The surface the binder covers on this nuclease from a Magnetococcales bacterium has two parts. One is a helix near the start of the chain, rich in leucine and isoleucine. The other is a patch of strands and loops that offers aliphatic side chains, aromatic rings and backbone groups able to form hydrogen bonds.

Target sequence: MKIILTLIILLLSKTAYANESVISATVLRIIDGDTIEVKAHPWPGFNPVIKIRLLAIDTPELKGKCPQEKKLAIQAKEYLTSITPSSVMLHEVQYGKYAGRLLAEIHADDINLSNALIEKGYARAYDGGQRQGWCP

The starting design is a minibinder of 79 residues with three helices: MEEPREIWDELQRELKEIDRRRDELTESDVEEIRRELARKIREKLRPASARARIFFAVIEEKIDDAFRGIRRRIRRRRR

Folding the sequences together gives this model.
Amino acid sequence: MKIILTLIILLLSKTAYANESVISATVLRIIDGDTIEVKAHPWPGFNPVIKIRLLAIDTPELKGKCPQEKKLAIQAKEYLTSITPSSVMLHEVQYGKYAGRLLAEIHADDINLSNALIEKGYARAYDGGQRQGWCP
Amino acid sequence: MEEPREIWDELQRELKEIDRRRDELTESDVEEIRRELARKIREKLRPASARARIFFAVIEEKIDDAFRGIRRRIRRRRR
Repeated sequence: MKIILTLIILLLSKTAYANESVISATVLRIIDGDTIEVKAHPWPGFNPVIKIRLLAIDTPELKGKCPQEKKLAIQAKEYLTSITPSSVMLHEVQYGKYAGRLLAEIHADDINLSNALIEKGYARAYDGGQRQGWCP
Repeated sequence: MEEPREIWDELQRELKEIDRRRDELTESDVEEIRRELARKIREKLRPASARARIFFAVIEEKIDDAFRGIRRRIRRRRR
């Protein structure tokens, strides 16, 4: 029972002090208007597949409450697909509310994908408060 | 420097050992171990780099999956 705790402590001490803020990644698919599945490249030889939620935005849901939200969610996903190249950079990688969830800014060259969605009306800036609806 | 793969492989060996010894554990024991691991990971993430956060997210998902399997097998002993 004690063995796993020792291993995690050793792992944390070996990796916690790397000073890197930007990670390259290969886009595998667009899940919806705020979530992208990528193969991240944090180290040579270690290239895990992870899901990244776009930091600091709120987007309409594919399973939204009204036809207008569902349609907007499809449009947001389609737009995000159209502007996201196969190679991107992850900035400001953060641990999410739930285990295994990651948040980041995703940059396609000089384009911050969150800002692009907001400019098109497919997303709203969000800082953790109560979410506004997408239905009339 | 030690590669994340060697650490990953060692974690998987340890998880298999816990599963192999599951007759010594209750579901409550297994959940306590999982909870303590999750707590320690979250405590250590504050100074962590982006690459470390990615690694620990992958580690956490693997741990959750493994412990879900171990708990399921423990429950089957009671049917």

Binder helices 1 and 2 flank the target helix, while helix 3 lies across target I23, I50 and L102 and reaches the rings of W43, F46 and Y95. All structures and binding effects here are computed, and none is measured by experiment. Each candidate edits the best binder so far, called the reference, and is compared with it.

What happens with I18→V in helix 1 and R53→Q and A57→R in helix 3?

Result: Predicted binding is about the same, so the starting design remains the reference. The shorter V18 loses target I4. Q53 shifts a hydrogen bond from the backbone of target V93 to that of Y95, and R57 adds one to the backbone of target G100. Gains and losses may cancel.

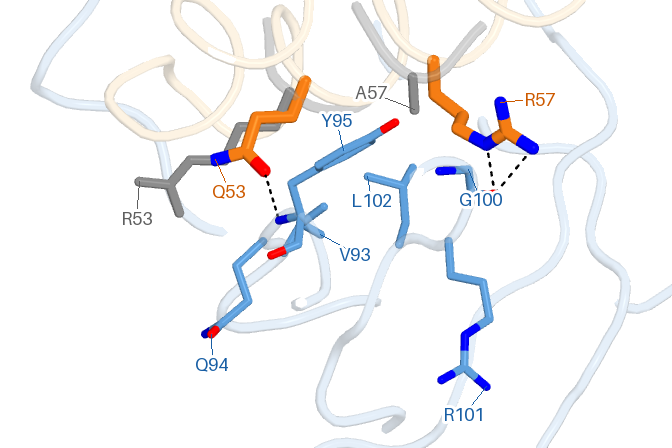
R53→Q and A57→R near target V93, Y95 and G100, with old side chains gray, new ones orange and target residues blue. The close-ups each come from a single predicted structure, whose polar contacts are dashed; the discussion ignores those that don't recur across predictions.

How does V58→M, in helix 3, fare alone?

Result: It ranks worse and is dropped. V58 rests against target P48, whereas the methionine version cannot be placed reliably on the target. This spot may suit a compact side chain better than a long, flexible one.

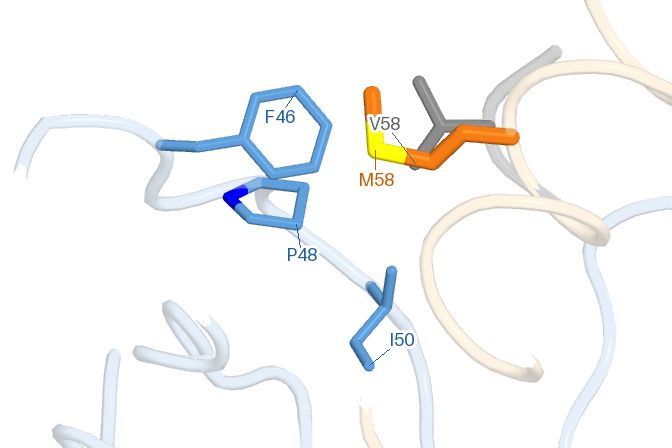
V58→M beside target F46, P48 and I50.

What follows from K40→R in helix 2 with I54→A, F56→L and E60→K in helix 3?

Result: The candidate is less likely to bind, by the model, and is set aside. No dependable complex emerges. In the reference, K40 meets target L5, I54 sits among target I23, I50 and L102, F56 touches target L12, and E60 hydrogen-bonds to target Y95. Shrinking hydrophobic side chains or reversing a charge could each contribute.

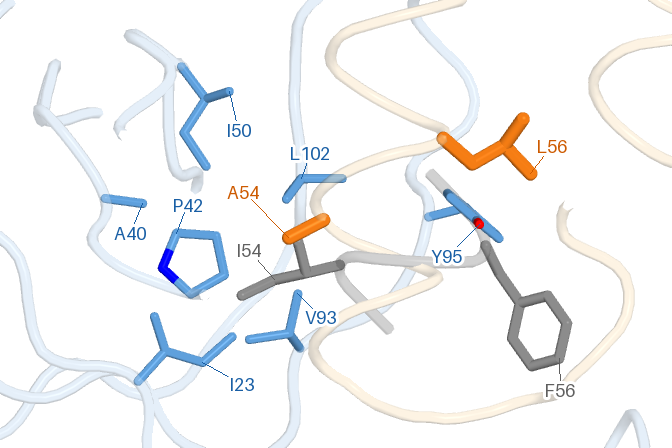
I54→A and F56→L with target I23, I50, Y95 and L102.

What does A57→T do in helix 3?

Result: The ranking is essentially unchanged, and alanine stays. Threonine keeps target L102 and also reaches G100, while binder L37 loses target L5. There appears to be room here, with little reward for filling it.

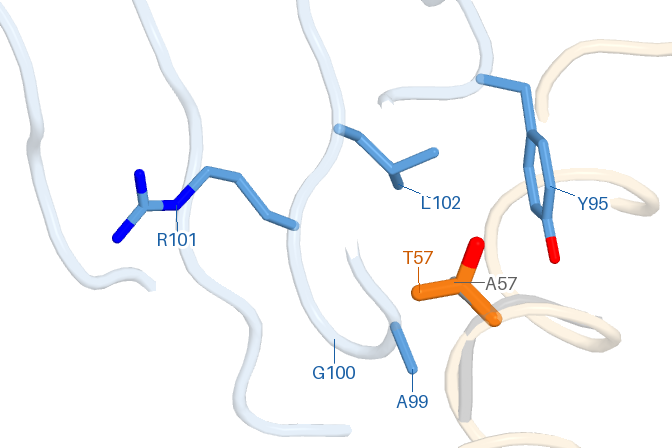
A57→T near target G100 and L102.

And A57→S, paired with S49→N in the loop before helix 3?

Result: Predicted binding holds level, and neither edit is kept. N49 hydrogen-bonds to the backbone of target A18, which serine only grazes. S57 retains target L102 and adds hydrogen bonds with target Y95 and G100. Such bonds may merely replace those made with water.

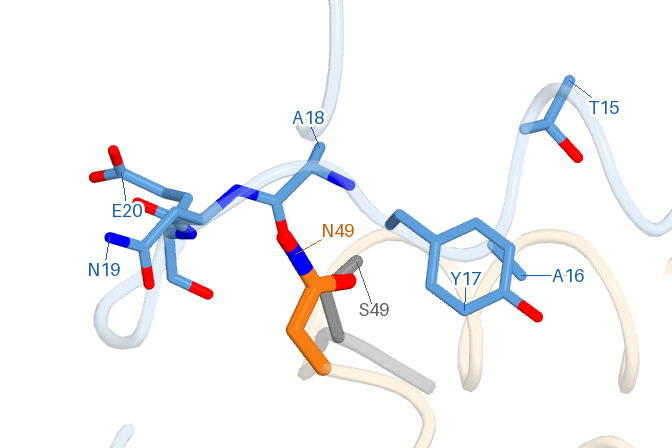
S49→N beside the target loop from T15 to E20.

Where do L15→F and I18→R in helix 1, with K44→Y and L45→F in helix 2, lead?

Result: Predicted binding is weaker, and the reference stands. Beforehand, I18 touches target I4 and L45 touches target Y95, while binder positions 15 and 44 lack consistent partners. The edited binder's placement is too uncertain to show which change matters.

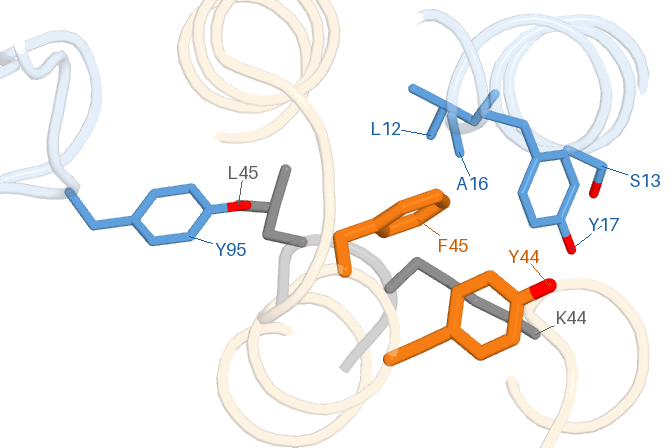
L45→F and K44→Y near target L12, Y17 and Y95.

What comes of E14→Q in helix 1 and K40→I in helix 2?

Result: The pair is predicted to boost binding, and this candidate becomes the reference. Q14 keeps target I4 and adds I8, while binder position 40 moves from target L5 to I9. Elsewhere, binder P47 gains target Y95 and binder R51 gains target E20. Both edits remove a charge beside a greasy helix, plausibly making it easier to bury, though neither is tested alone.

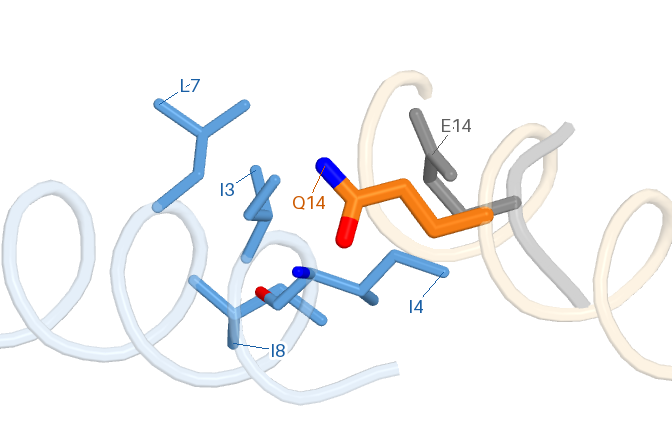
E14→Q against target I4, L7 and I8.

How about M1→L and L25→Y in loops, with I33→L and L45→K in helix 2?

Result: This candidate ranks better, and all four edits carry forward. Binder position 45, which by now lies on target L12 and S13, switches to target Y95, pressing against it and hydrogen-bonding through its own backbone. Lysine's long carbon stem can suit an aromatic ring. Y25 still meets target M1, while L1 and L33 have no regular partner. Binder R5 and W8 settle against target G45 and F46, respectively, and binder R42 loses its bond to target G96, so the benefit may come from a broader shift in fit.

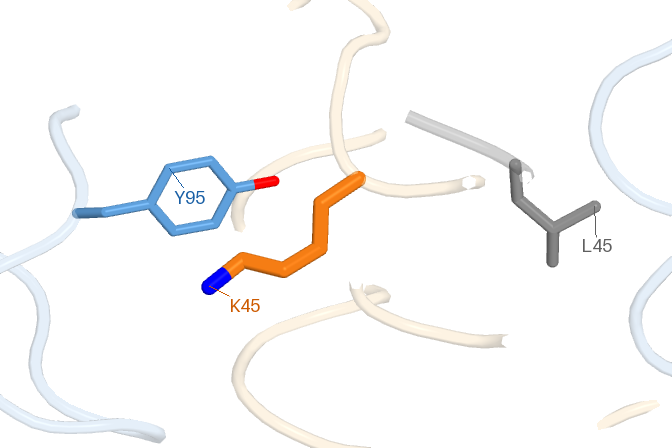
L45→K beside target Y95, with the old binder laid onto the new pose.

What if helix 3 takes A52→E, R53→M and I54→V together?

Result: Predicted binding is stronger, making this the new reference. E52 leans on target W43, which alanine only brushes. M53 gives up arginine's hydrogen bond but lies along target V93, Q94 and Y95. V54 keeps target P42 and I50 and trades I23 for L102. A backbone-to-backbone hydrogen bond also appears between binder A57 and target G100, suggesting that the edits together seat the helix more snugly.

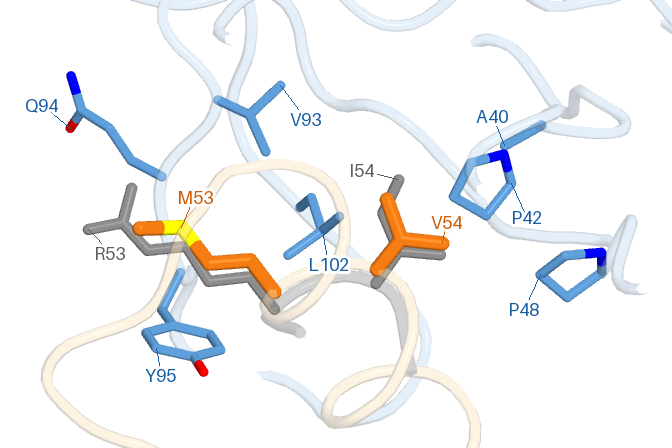
I54→V and R53→M among target P42, V93, Q94, Y95 and L102.

What is the effect of L11→Y in helix 1, A48→K in a loop and R51→K in helix 3?

Result: The candidate ranks far worse and is discarded. Y11 gains target L7, K48 only skims the target, and K51 keeps arginine's partners, target E20, P42 and W43, while adding I23. Binder E52 loses target W43, but the contacts do not explain so large a drop.

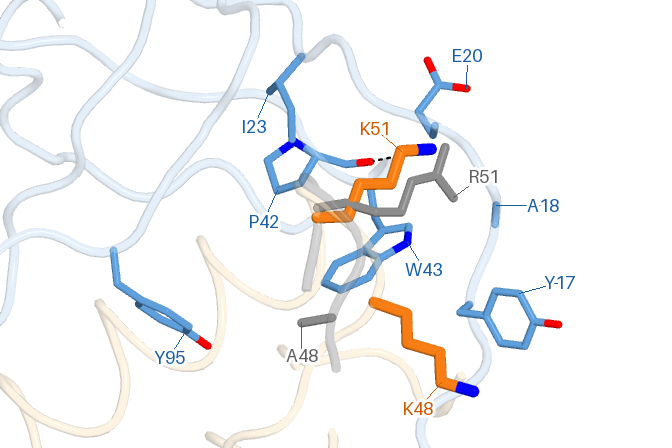
R51→K and A48→K near target Y17, E20, P42 and W43.

What does D29→E, in helix 2, bring?

Result: By the model, the binder is more likely to bind, so E29 joins the reference. Neither side chain has a lasting target contact, although binder E2 now reaches target T15. Glutamate generally favors helices more than aspartate does, so the benefit may be an indirect one of steadying helix 2.

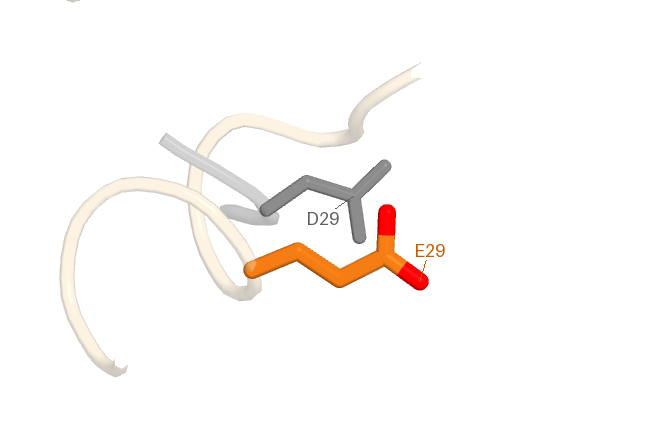
D29→E, with no target residue close enough to be drawn.

Farther along helix 2, how does E36→F do?

Result: It is predicted to diminish binding, and glutamate stays. The ring keeps target L5 and adds I9, a reasonable chemical match. However, binder E2 loses target T15, and binder R46 and F56 lose target Y95. Extra bulk here may disturb the fit elsewhere.

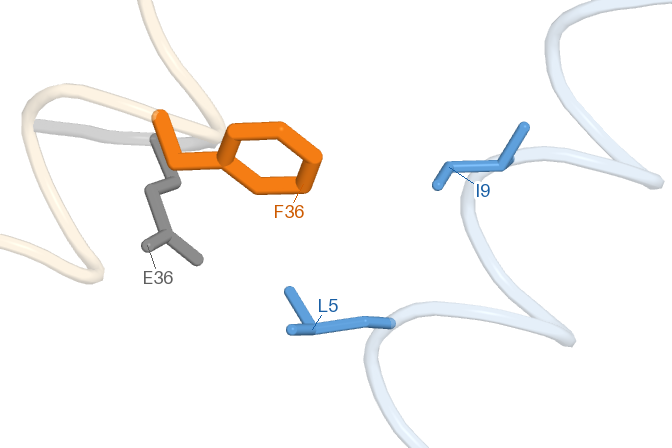
E36→F against target L5 and I9.

What about M53→P in helix 3?

Result: Predicted binding is far weaker, so methionine remains. Proline still touches target V93 and Y95 but not Q94. Target Y95 also loses its hydrogen bond with binder K45 and its contact with binder R46. Unlike arginine, glutamine and methionine, proline lacks a backbone amide hydrogen, and it probably distorts this part of the helix.

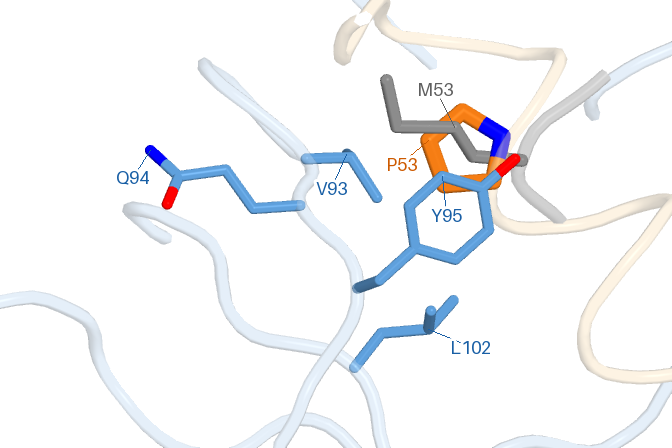
M53→P beside target V93, Q94 and Y95.

How does the binder respond to the scattered edits E2→D, L11→P, K45→Q and F55→L?

Result: It ranks far worse, and none is retained. D2 loses target T15, and P11 loses the leucine's contact with target I8. Q45 stays against target Y95 without the hydrogen bond, while L55 meets target W43 and F46 with no ring of its own. Proline within helix 1 and reduced aromatic packing are both plausible causes.

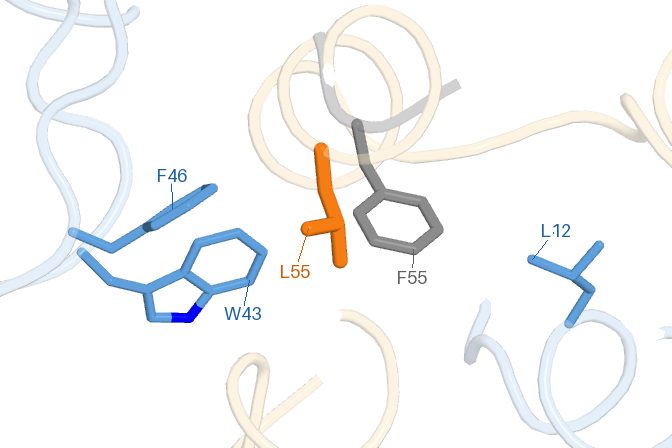
F55→L near target L12, W43 and F46.

What happens when L1→F comes with R5→L, L33→A and E61→G, one in each helix?

Result: The set is predicted to diminish binding, leaving the reference in place. F1 reaches target W43, and binder position 5 remains at the fringe of target G45 and F46. Binder L33, now resting on target I4 and L5, gives way to an alanine that meets target I3. G61 nearly loses glutamate's contact with target A99 and G100. Lost packing and a more flexible helix 3 may outweigh the new aromatic contact.

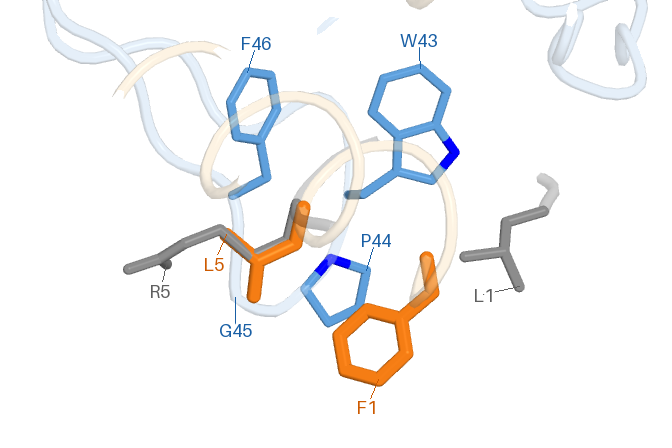
L1→F and R5→L near target W43, G45 and F46, with the old binder laid onto the new pose.

Where does K44→S, in helix 2, leave the design?

Result: The model finds it less likely to bind, and lysine is kept. Both side chains only brush the target around L12. Elsewhere, binder E2, R46 and V54 lose target T15, Y95 and P42, respectively, so the effect seems indirect.

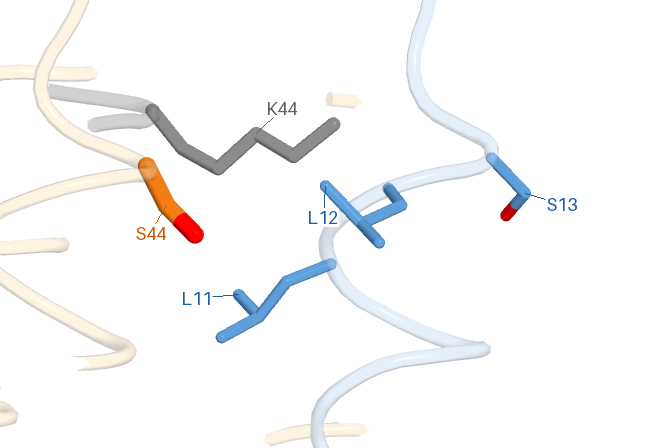
K44→S beside target L11, L12 and S13.

What do L15→V, E36→Q and V54→I, one in each helix, do together?

Result: Predicted binding is much weaker, and the edits are dropped. Binder position 15 still has no steady partner, Q36 keeps target L5, and I54 adds target I23 to valine's contacts. Yet target Y95 loses the hydrogen bond from binder K45 and the contact with binder R46. The larger isoleucine might shift helix 3, or valine might weaken helix 1, but the causes cannot be separated.

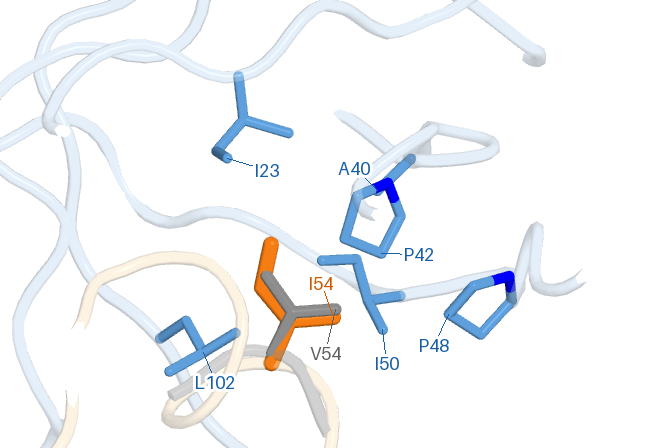
V54→I among target I23, P42, I50 and L102.

The best design overall is the reference established by D29→E, which also carries M1→L, E14→Q, L25→Y, I33→L, K40→I, L45→K, A52→E, R53→M and I54→V. It ranks far better than the start, and its interface is predicted with confidence.

Final sequence: LEEPREIWDELQRQLKEIDRRRDEYTESEVEELRRELARIIREKKRPASAREMVFFAVIEEKIDDAFRGIRRRIRRRRR

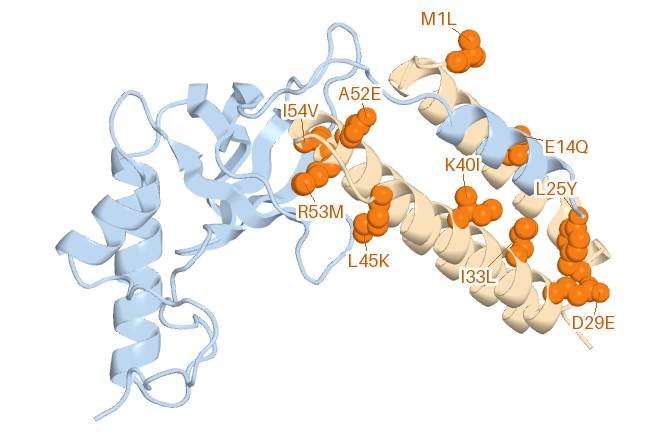
The whole final complex, with the target pale blue, the binder pale orange and side chains that differ from the start as orange spheres.

So what does this target want from a binder? Along helix 3, the predictions favor hydrophobic side chains of fitting size: compact V54 against target P42, I50 and L102, compact V58 on target P48, aromatic F55 by target W43 and F46, and flexible M53 along target V93 to Y95. Binder R51 spans target E20, I23, P42 and W43. Backbone hydrogen bonds link binder K45, A50 and A57 to target Y95, E20 and G100, respectively. Against the target helix, the favored design presents mostly uncharged residues, including I7, L11, Q14, L33 and I40, with helix-friendly E29 away from the interface. Many of these preferences rest on grouped edits or modelled contacts alone.

The predictions argue most directly against proline at binder position 53, methionine at 58, phenylalanine at 36 and serine at 44, and they show no clear reward for polar side chains at 57. They favor keeping the helices intact and the hold around target Y95 secure over adding a local contact at the expense of the wider fit.